Student: The target is SlyA, a bacterial transcriptional regulator, with this sequence: MNEIEPLRRQVTAQLLNAGRQWRRIAERELEVLGISEACAAPLVWTGRLGGGVRQVTLAAYVGIEGPSLVRLLDQLAASDLIERRDDPTDRRAKTIWLTPAGERLAARIEDLLSGVRGQVLAEVSRDDLEVTLRVLKLFDAASVRSTEEVSA

The starting design is a 69-residue minibinder: DFDDEVARFMRRAMRDFRQMLRSMSPESKRRLLRALAEANGDDGDYDDDDFDDDDLELEFYRYFWFLQI

Predicted complex (target, then binder):
């Protein structure tokens, strides 16, 4: 007999555990590169956005605002990974640029984590990855519906 | 684009977190800070009396930073 409920419970329990394990793997890899995990995302996003990104735009991608982002950018600047410049189109705004060292580190982070994903998932077929994504996205759909306050 | 999906997710999560903080008592915030620091593997030596919402925001962000890269 097929016991579907224990399998469903196992799936939902593994969501958190898998996320925690991936986080630990990524932290371990970043430790080798000598950058804090908090600074890695602003650094990488600055590279992805093409450099010369306004701080408010970077904040929107990173998801943290003003003072908290400034703390991370100050750390990156102190490590010579970014610099701030006047925005040529708006002198009241600053744009964030990667230094050459910042460009190399951002690229290294992307390559390193891409490689780890390739190793961890090496034996997983494309079909299995697609099924996994479909299953995981069911939780997004359920969450969105539950946040709508529809009273009957 | 997956990068855009992750960015939107992070923005929502951080916004909801900040809004939750606005309704929390200082004692509840201290308990949350301790829980987040423990989850992030901090040494457990932090200043309970000298923190603000930005400290909490960064600890929460540290928990989810990996989603972006």
């Amino acid at each position: 007999m097929n016991e579907i409920e224990p399998l469903r419970r196992q799936v939902t329990a593994q969501l958190l555990n898998a996320g925690r394990q991936w986080r630990r793997i990524a932290e371990r890899e970043l430790e080798v590169l000598g950058i804090s995990e908090a600074c890695a995302a602003p650094l990488v996003w600055t590279g992805r956005l093409g450099g010369g990104v306004r701080q408010v735009t970077l904040a929107a991608y990173v998801g943290i605002e003003g003072p908290s982002l400034v703390r991370l950018l100050d750390q990156l600047a102190a490590s010579d990974l970014i610099e701030r410049r006047d925005d040529p189109t708006d002198r009241r705004a600053k744009t964030i640029w990667l230094t050459p060292a910042g460009e190399r580190l951002a690229a290294r982070i992307e390559d390193l984590l891409s490689g780890v994903r390739g190793q961890v998932l090496a034996e997983v077929s494309r079909d299995d990855l697609e099924v996994t994504l479909r299953v995981l996205k069911l939780f997004d759909a359920a969450s969105v519906r539950s946040t709508e306050e529809v009273s009957a | 684009d997956f990068d855009d999906e992750v960015a939107r997710f992070m923005r929502r999560a951080m916004r909801d977190f900040r809004q939750m903080l606005r309704s929390m008592s200082p004692e509840s915030k201290r308990r949350l800070l301790r829980a987040l620091a423990e989850a992030n593997g901090d040494d457990g030596d932090y200043d309970d009396d000298d923190f603000d919402d930005d400290d909490l925001e960064l600890e929460f962000y540290r928990y989810f930073w990996f989603l972006q890269i």

Where does it sit?

Tutor: On a mostly helical site. Its third helix lies against the target's Ala38, Val62, Ile64 and Leu72, with Arg23, Glu37 and Arg71 nearby, while its first helix runs from the target's Trp45 to Glu65. Structures and outcomes here all come from computer prediction, not experiment. Each variant is compared with the reference, the best design so far.

Student: The binder's Glu5 only grazes the target's Lys137. Would E5Q be a gain or a loss for binding?

Tutor: Neither, by prediction. Gln5 has no lasting contact, so this charge seems dispensable. The starting design remains the reference.

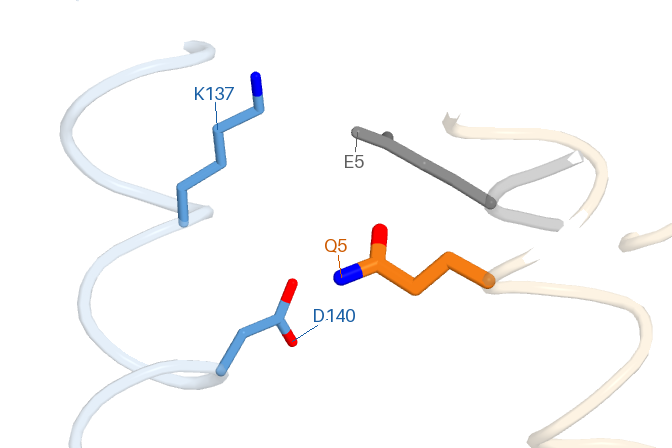
E5Q near the target's Lys137 and Asp140, with the old side chain gray, the new one orange and target residues blue. Throughout, dashed lines are the polar contacts of just the one model drawn; the discussion ignores those that don't recur across predictions.

Student: The binder's Asn40, in the second helix, hydrogen-bonds to the target's Arg23. I need something at least as good as the reference. Does N40G clear that bar?

Tutor: Yes, it is predicted to match it, though not replace it. Glycine gives up the hydrogen bond, which apparently contributes little.

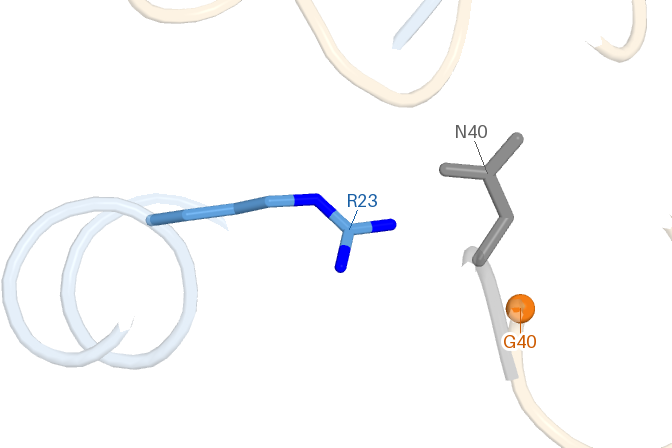
N40G beside the target's Arg23.

Student: The binder's Tyr61 rests against the target's Ala38, Val62, Ile64 and Leu72, while its Leu67 has no steady partner. Should I worry about Y61H with L67I?

Tutor: No, modelled binding stays about level, and the reference stands. His61 still meets the target's Val62 and Ile64 and hydrogen-bonds to the Val62 backbone; Ile67 stays out of contact. A smaller ring may do much of tyrosine's job.

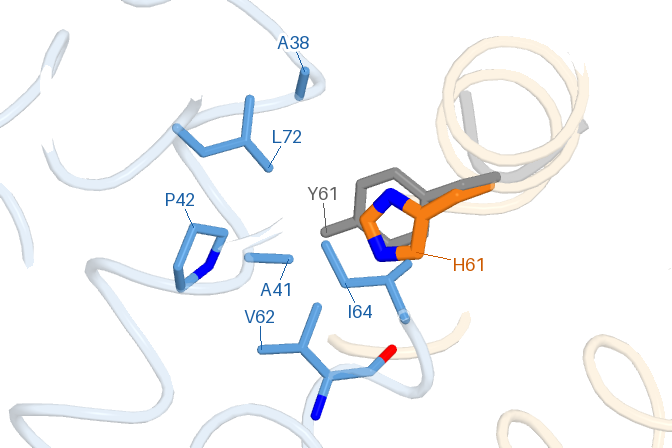
Y61H among the target's Ala38, Val62, Ile64 and Leu72.

Student: The binder's Asp3 leans on the target's Trp45 and forms a salt bridge with Arg48. Its Asp54 brushes the target's Pro67, Ser68 and Arg71. Would I regret ordering D3W with D54A?

Tutor: No, predicted binding improves, and this variant becomes the reference. Trp3 lies against the target's Trp45 and Arg48, while Ala54 only skims Ser68 and Arg71. A broad aromatic ring suits tryptophan and arginine neighbours, but the substitutions come together, so neither gets sole credit.

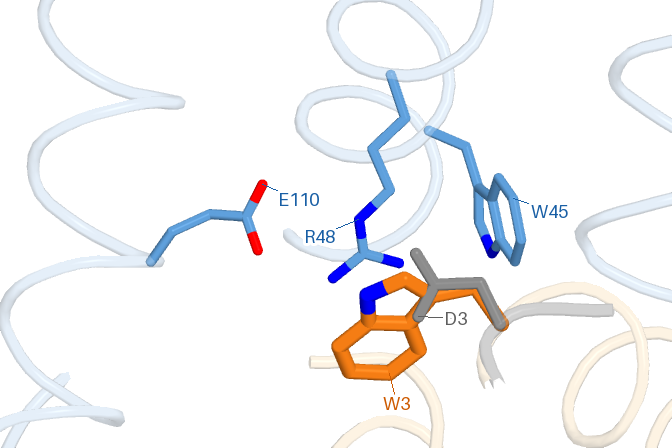
D3W with the target's Trp45, Arg48 and Glu110.

Student: Phe9, in the binder's first helix, has no regular contact with the target. Is F9P a gain or a loss?

Tutor: A large predicted loss. Pro9 makes no steady contact either, but the binder's Trp3 moves from the target's Trp45 and Arg48 to Ala60 and Tyr61. Proline lacks the backbone hydrogen a helix needs, so it probably distorts this one.

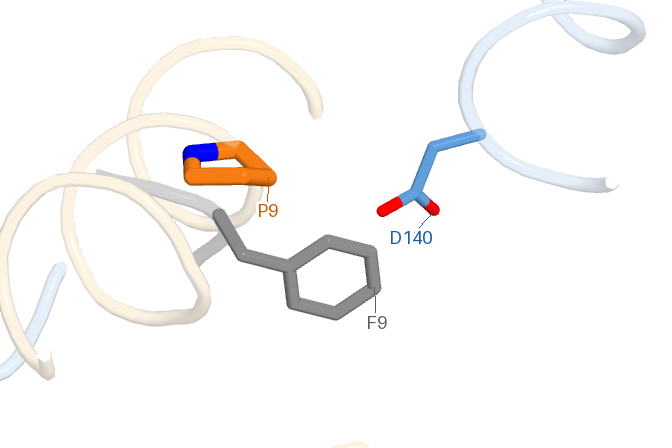
F9P with the target's Asp140.

Student: Back to the binder's Tyr61, against the target's Ala38, Val62, Ile64 and Leu72. Does Y61E at least equal the reference?

Tutor: No, it is predicted to fall far short. The variant has no reliable placement on the target, so there are no contacts to read. Burying a negative charge among nonpolar side chains is the likely problem.

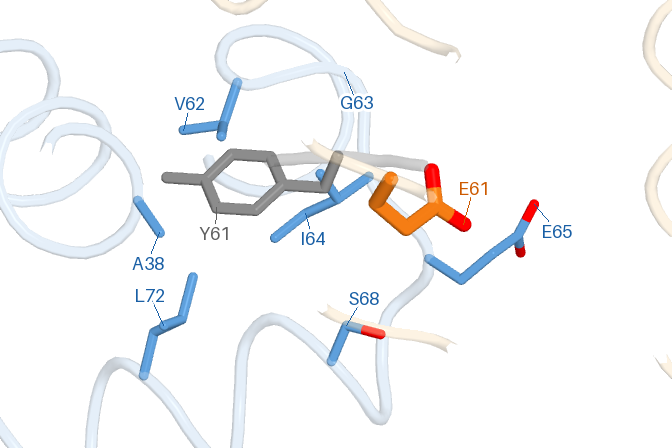
Y61E with the target's Ala38, Val62, Ile64 and Leu72.

Student: The binder's Asp55 forms a salt bridge with the target's Arg71. Its Gln68 touches the target's Ala41 and hydrogen-bonds to Trp45 and, through its backbone, Arg48. Might D55E with Q68T hurt?

Tutor: Yes, binding is predicted to worsen. Glu55 hardly reaches the target's Arg71, and Thr68 holds only a backbone hydrogen bond to Trp45. The longer acid may fit badly, or threonine may be too short; this variant cannot separate the two.

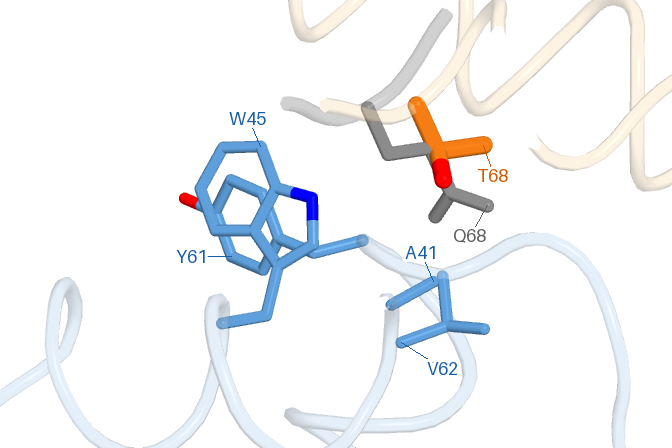
Q68T with the target's Ala41, Trp45, Tyr61 and Val62.

Student: The binder's Glu57 touches the target's Ile64 and hydrogen-bonds to Ser68. Is E57Q something I'd regret?

Tutor: Probably; computed binding gets worse. Gln57 makes only glancing contact with the target's Glu65 and Ser68. The shape is similar, so the charged carboxylate, a stronger hydrogen-bond acceptor, may be what holds the serine.

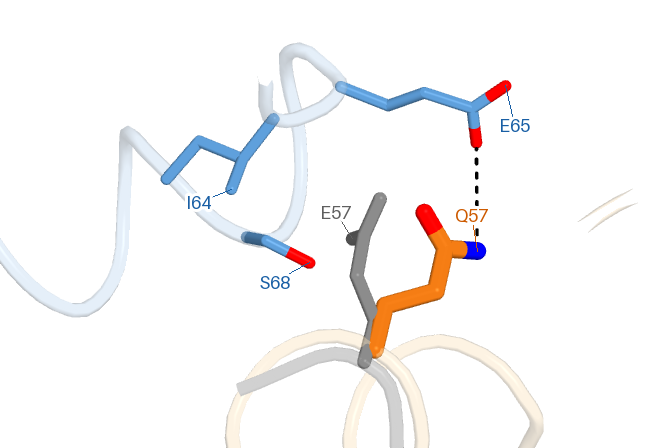
E57Q near the target's Ile64, Glu65 and Ser68.

Student: The binder's Tyr63 lies against the target's Arg23 and hydrogen-bonds to it through the backbone. Would Y63M be a gain or a loss?

Tutor: A predicted gain, and the reference now carries it. Met63 scarcely meets the target's Arg23, which now bonds to the backbone of the binder's Arg62 and releases that of Ala39. These contacts do not explain the improvement.

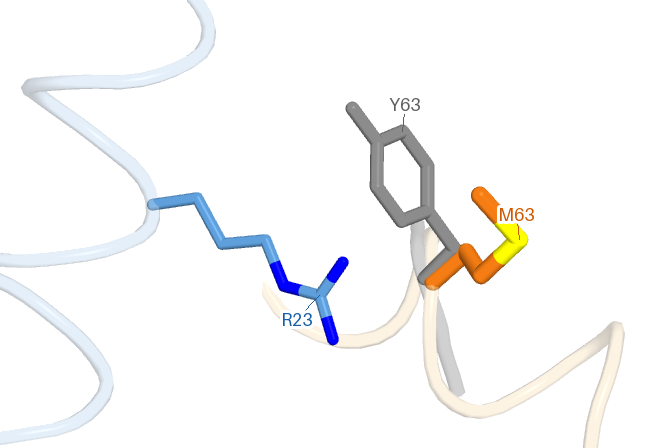
Y63M beside the target's Arg23.

Student: Leu58, in the binder's third helix, sits against the target's Ser68, Arg71 and Leu72. Does L58H meet the reference's standard?

Tutor: No, the prediction puts it far below. His58 only brushes the target's Ala38 and Leu72. The binder also loses Asp52's salt bridge to Arg71 and Glu57's bond to Ser68. A flat, polar ring probably fits this spot poorly and unsettles its neighbours.

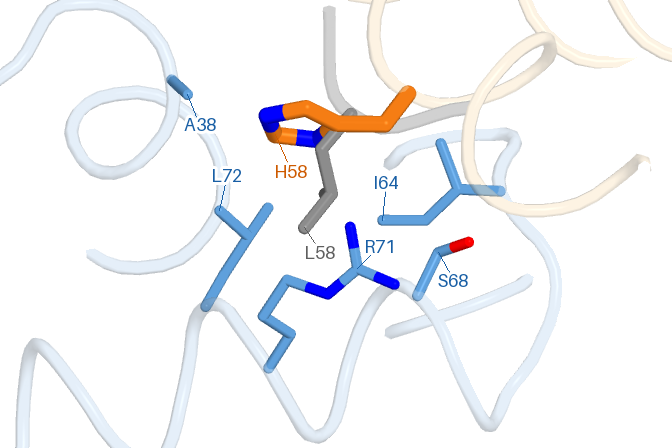
L58H among the target's Ala38, Ile64, Ser68, Arg71 and Leu72.

Student: The binder's Tyr61 still covers the target's Ala38, Val62, Ile64 and Leu72. Should I be worried about Y61D?

Tutor: Yes, predicted binding drops sharply, again without a dependable bound structure. Both acids fare badly where histidine was tolerated, suggesting that this patch accepts a ring but not a negative charge.

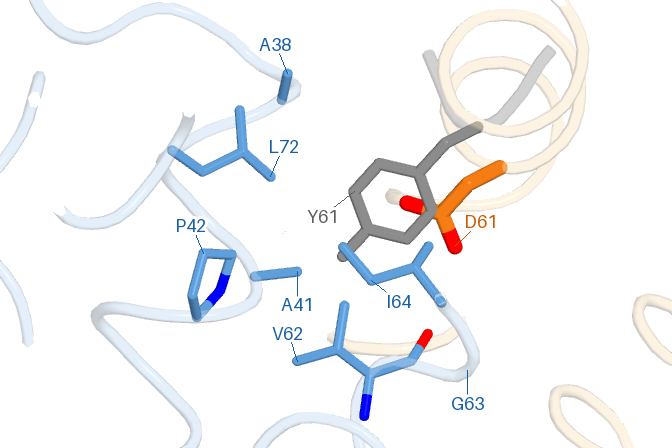
Y61D with the target's Ala38, Val62, Ile64 and Leu72.

Student: The binder's Glu57 has its hydrogen bond to the target's Ser68. Would I regret E57M?

Tutor: Probably; modelled binding weakens. Met57 just skims the target's Glu65 and Ser68, and the bond is gone. Together with glutamine, this suggests that a long side chain is not enough without the carboxylate.

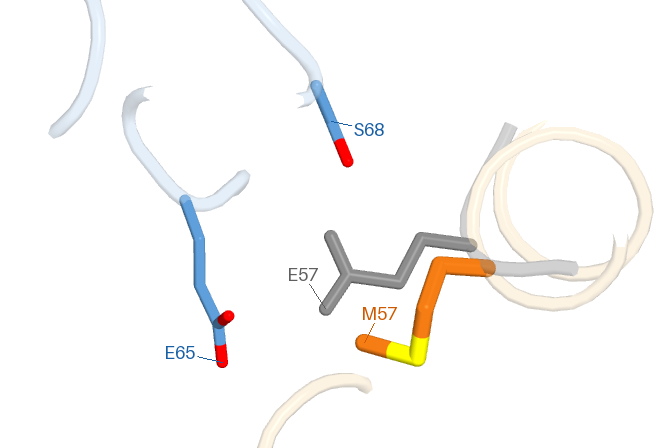
E57M near the target's Glu65 and Ser68.

Student: The binder's Ala7 touches the target's Tyr61. Its Arg62 makes a salt bridge to the target's Glu37 and a backbone hydrogen bond to Arg23. Is A7E with R62Y a gain or a loss?

Tutor: A large loss in the prediction. Glu7 still touches the target's Tyr61, and Tyr62 keeps the backbone bond but trades the salt bridge for contact with Ala38. The binder's Arg11 and Met14 lose the target's Ala60 and Ile64, respectively. The first helix may be displaced, but either substitution could be responsible.

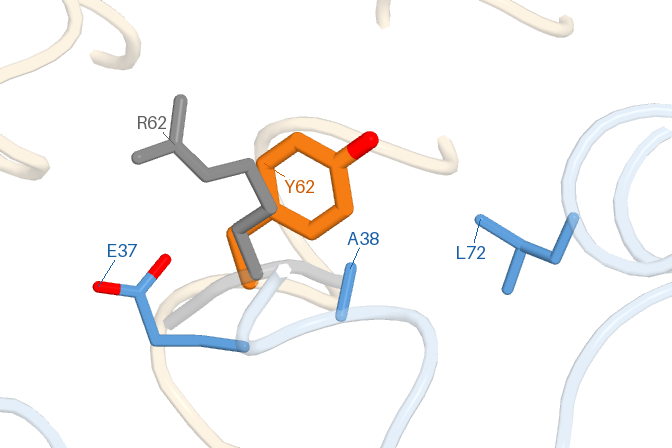
R62Y with the target's Glu37, Ala38 and Leu72.

Student: Take the binder's Arg62 alone, with those links to the target's Glu37 and Arg23. Does R62I clear the bar?

Tutor: Yes, it is expected to match the reference, which stays. Ile62 retains the backbone bond and rests on the target's Ala38. The salt bridge seems optional, so its loss alone is unlikely to explain the previous variant.

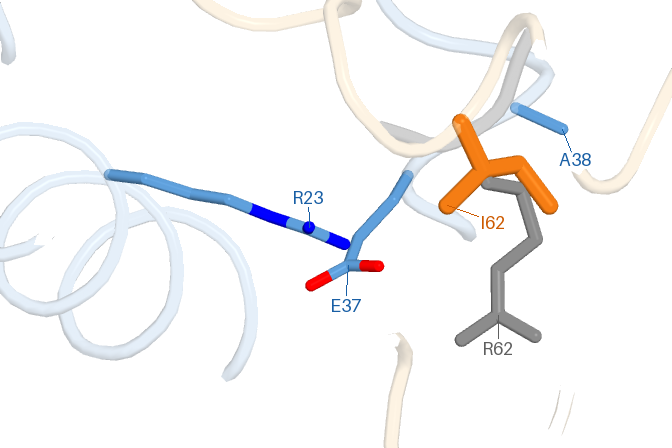
R62I with the target's Arg23, Glu37 and Ala38.

Student: Should I worry about R62K, at that same partner of the target's Glu37?

Tutor: No, it seems to leave predicted binding alone, and the reference is unchanged. Lys62 lies along the target's Glu37 and Ala38 without a salt bridge. The backbone bond to Arg23 persists, as it needs no particular side chain.

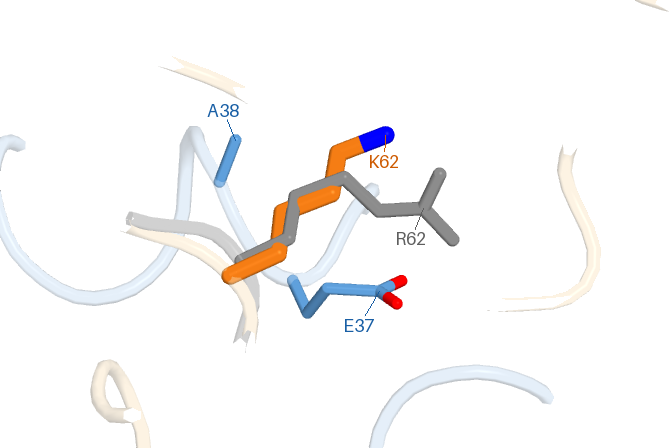
R62K beside the target's Glu37 and Ala38.

Student: Returning to the binder's Leu58, against the target's Ser68, Arg71 and Leu72, would I regret L58T?

Tutor: Probably; binding is computed to decline, though less than with histidine. Thr58 makes only light contact with the target's Ala38, Ile64 and Ser68. It is likely too small and polar to fill the space.

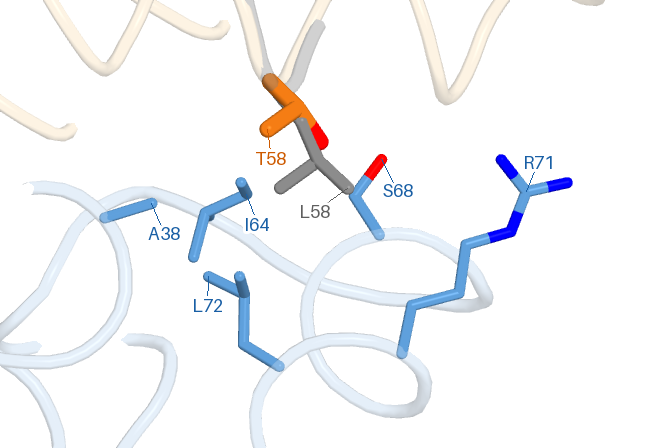
L58T among the target's Ala38, Ile64, Ser68, Arg71 and Leu72.

Student: The binder's Phe66 rests on the target's Trp22 and Arg23. Is F66D a gain or a loss?

Tutor: Neither, in the prediction, so the reference holds. Asp66 hydrogen-bonds to the target's Trp22, which may offset the lost packing. An acid is tolerated here, unlike at binder position 61, perhaps because it finds a partner.

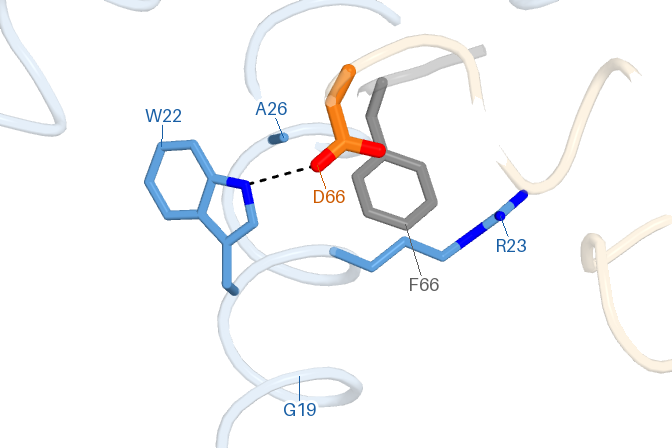
F66D with the target's Gly19, Trp22, Arg23 and Ala26.

Student: The binder's Trp3 lies on the target's Trp45 and Arg48, and its Arg62 bonds to Glu37 and Arg23. Is W3Y with R62K at least as good as the reference?

Tutor: No, it is predicted to fall short. Tyr3 keeps both neighbours and adds a hydrogen bond to the target's Arg48, while Lys62 sits as it did alone. Since R62K by itself was neutral, W3Y is the likelier cause. Tryptophan's larger surface may matter more than the added bond.

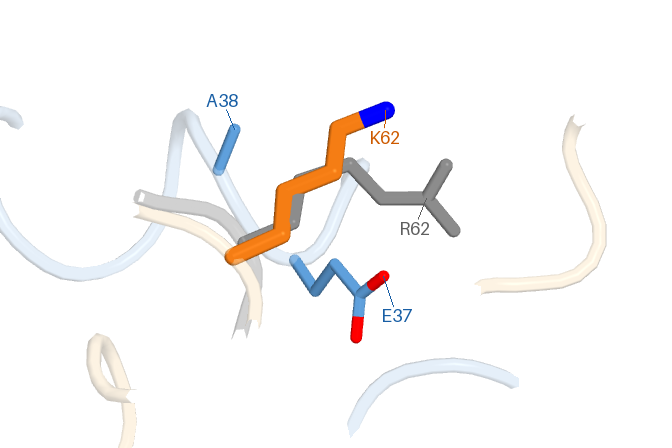
R62K with the target's Glu37 and Ala38.

Student: The binder's Leu58 still meets the target's Ser68, Arg71 and Leu72. I'm worried L58I might wreck binding. Should I be?

Tutor: No, predicted binding improves greatly, and this becomes the reference. Ile58 keeps the same neighbours. The binder's Tyr61 gains a hydrogen bond to the target's Val62 backbone, and its Trp65 reaches Leu113. Isoleucine keeps the nonpolar bulk that histidine and threonine lack, and its different branching may seat the helix better.

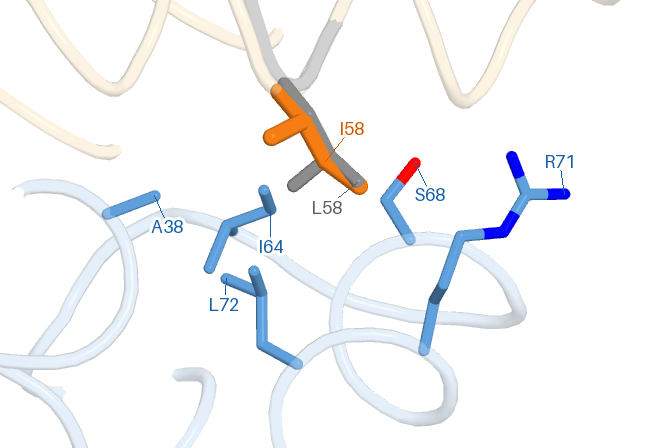
L58I among the target's Ala38, Ile64, Ser68, Arg71 and Leu72.

Student: Which design is best overall?

Tutor: That one, carrying D3W, D54A, L58I and Y63M. It is predicted to bind far better than the start, with a confidently modelled interface. Its sequence is: DFWDEVARFMRRAMRDFRQMLRSMSPESKRRLLRALAEANGDDGDYDDDDFDDADLEIEFYRMFWFLQI

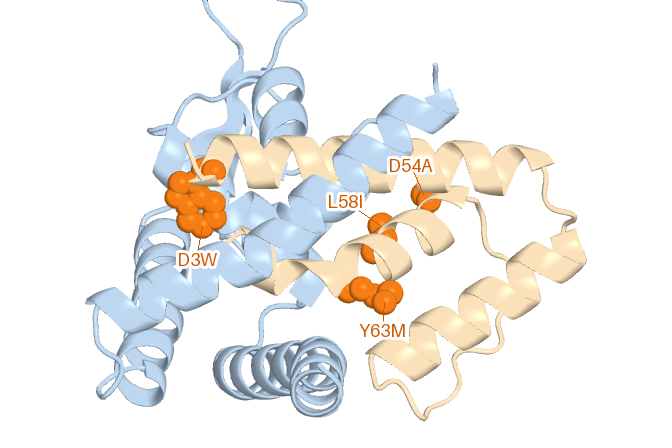
The whole final complex, with the target pale blue, the binder pale orange and side chains that differ from the start as orange spheres.

Student: So what does this target want from a binder?

Tutor: The predictions favor a well-seated third helix. Position 58 does best with isoleucine against the target's Ser68, Arg71 and Leu72. Position 61 wants a ring over the target's Ala38, Val62, Ile64 and Leu72, and position 57 a glutamate for Ser68. The binder's Trp65 and Ile69 extend the nonpolar contact toward the target's Leu113, though neither was varied.

In the first helix, they favor tryptophan at position 3 against the target's Trp45 and Arg48, introduced together with Ala54. Methionine is preferred to tyrosine at 63, for unclear reasons. Binder positions 5, 40, 62 and 66 each tolerate some change.

They disfavor acids at 61, histidine or threonine at 58, glutamine or methionine at 57, proline at 9 and probably tyrosine at 3, along with the pairs D55E with Q68T and A7E with R62Y.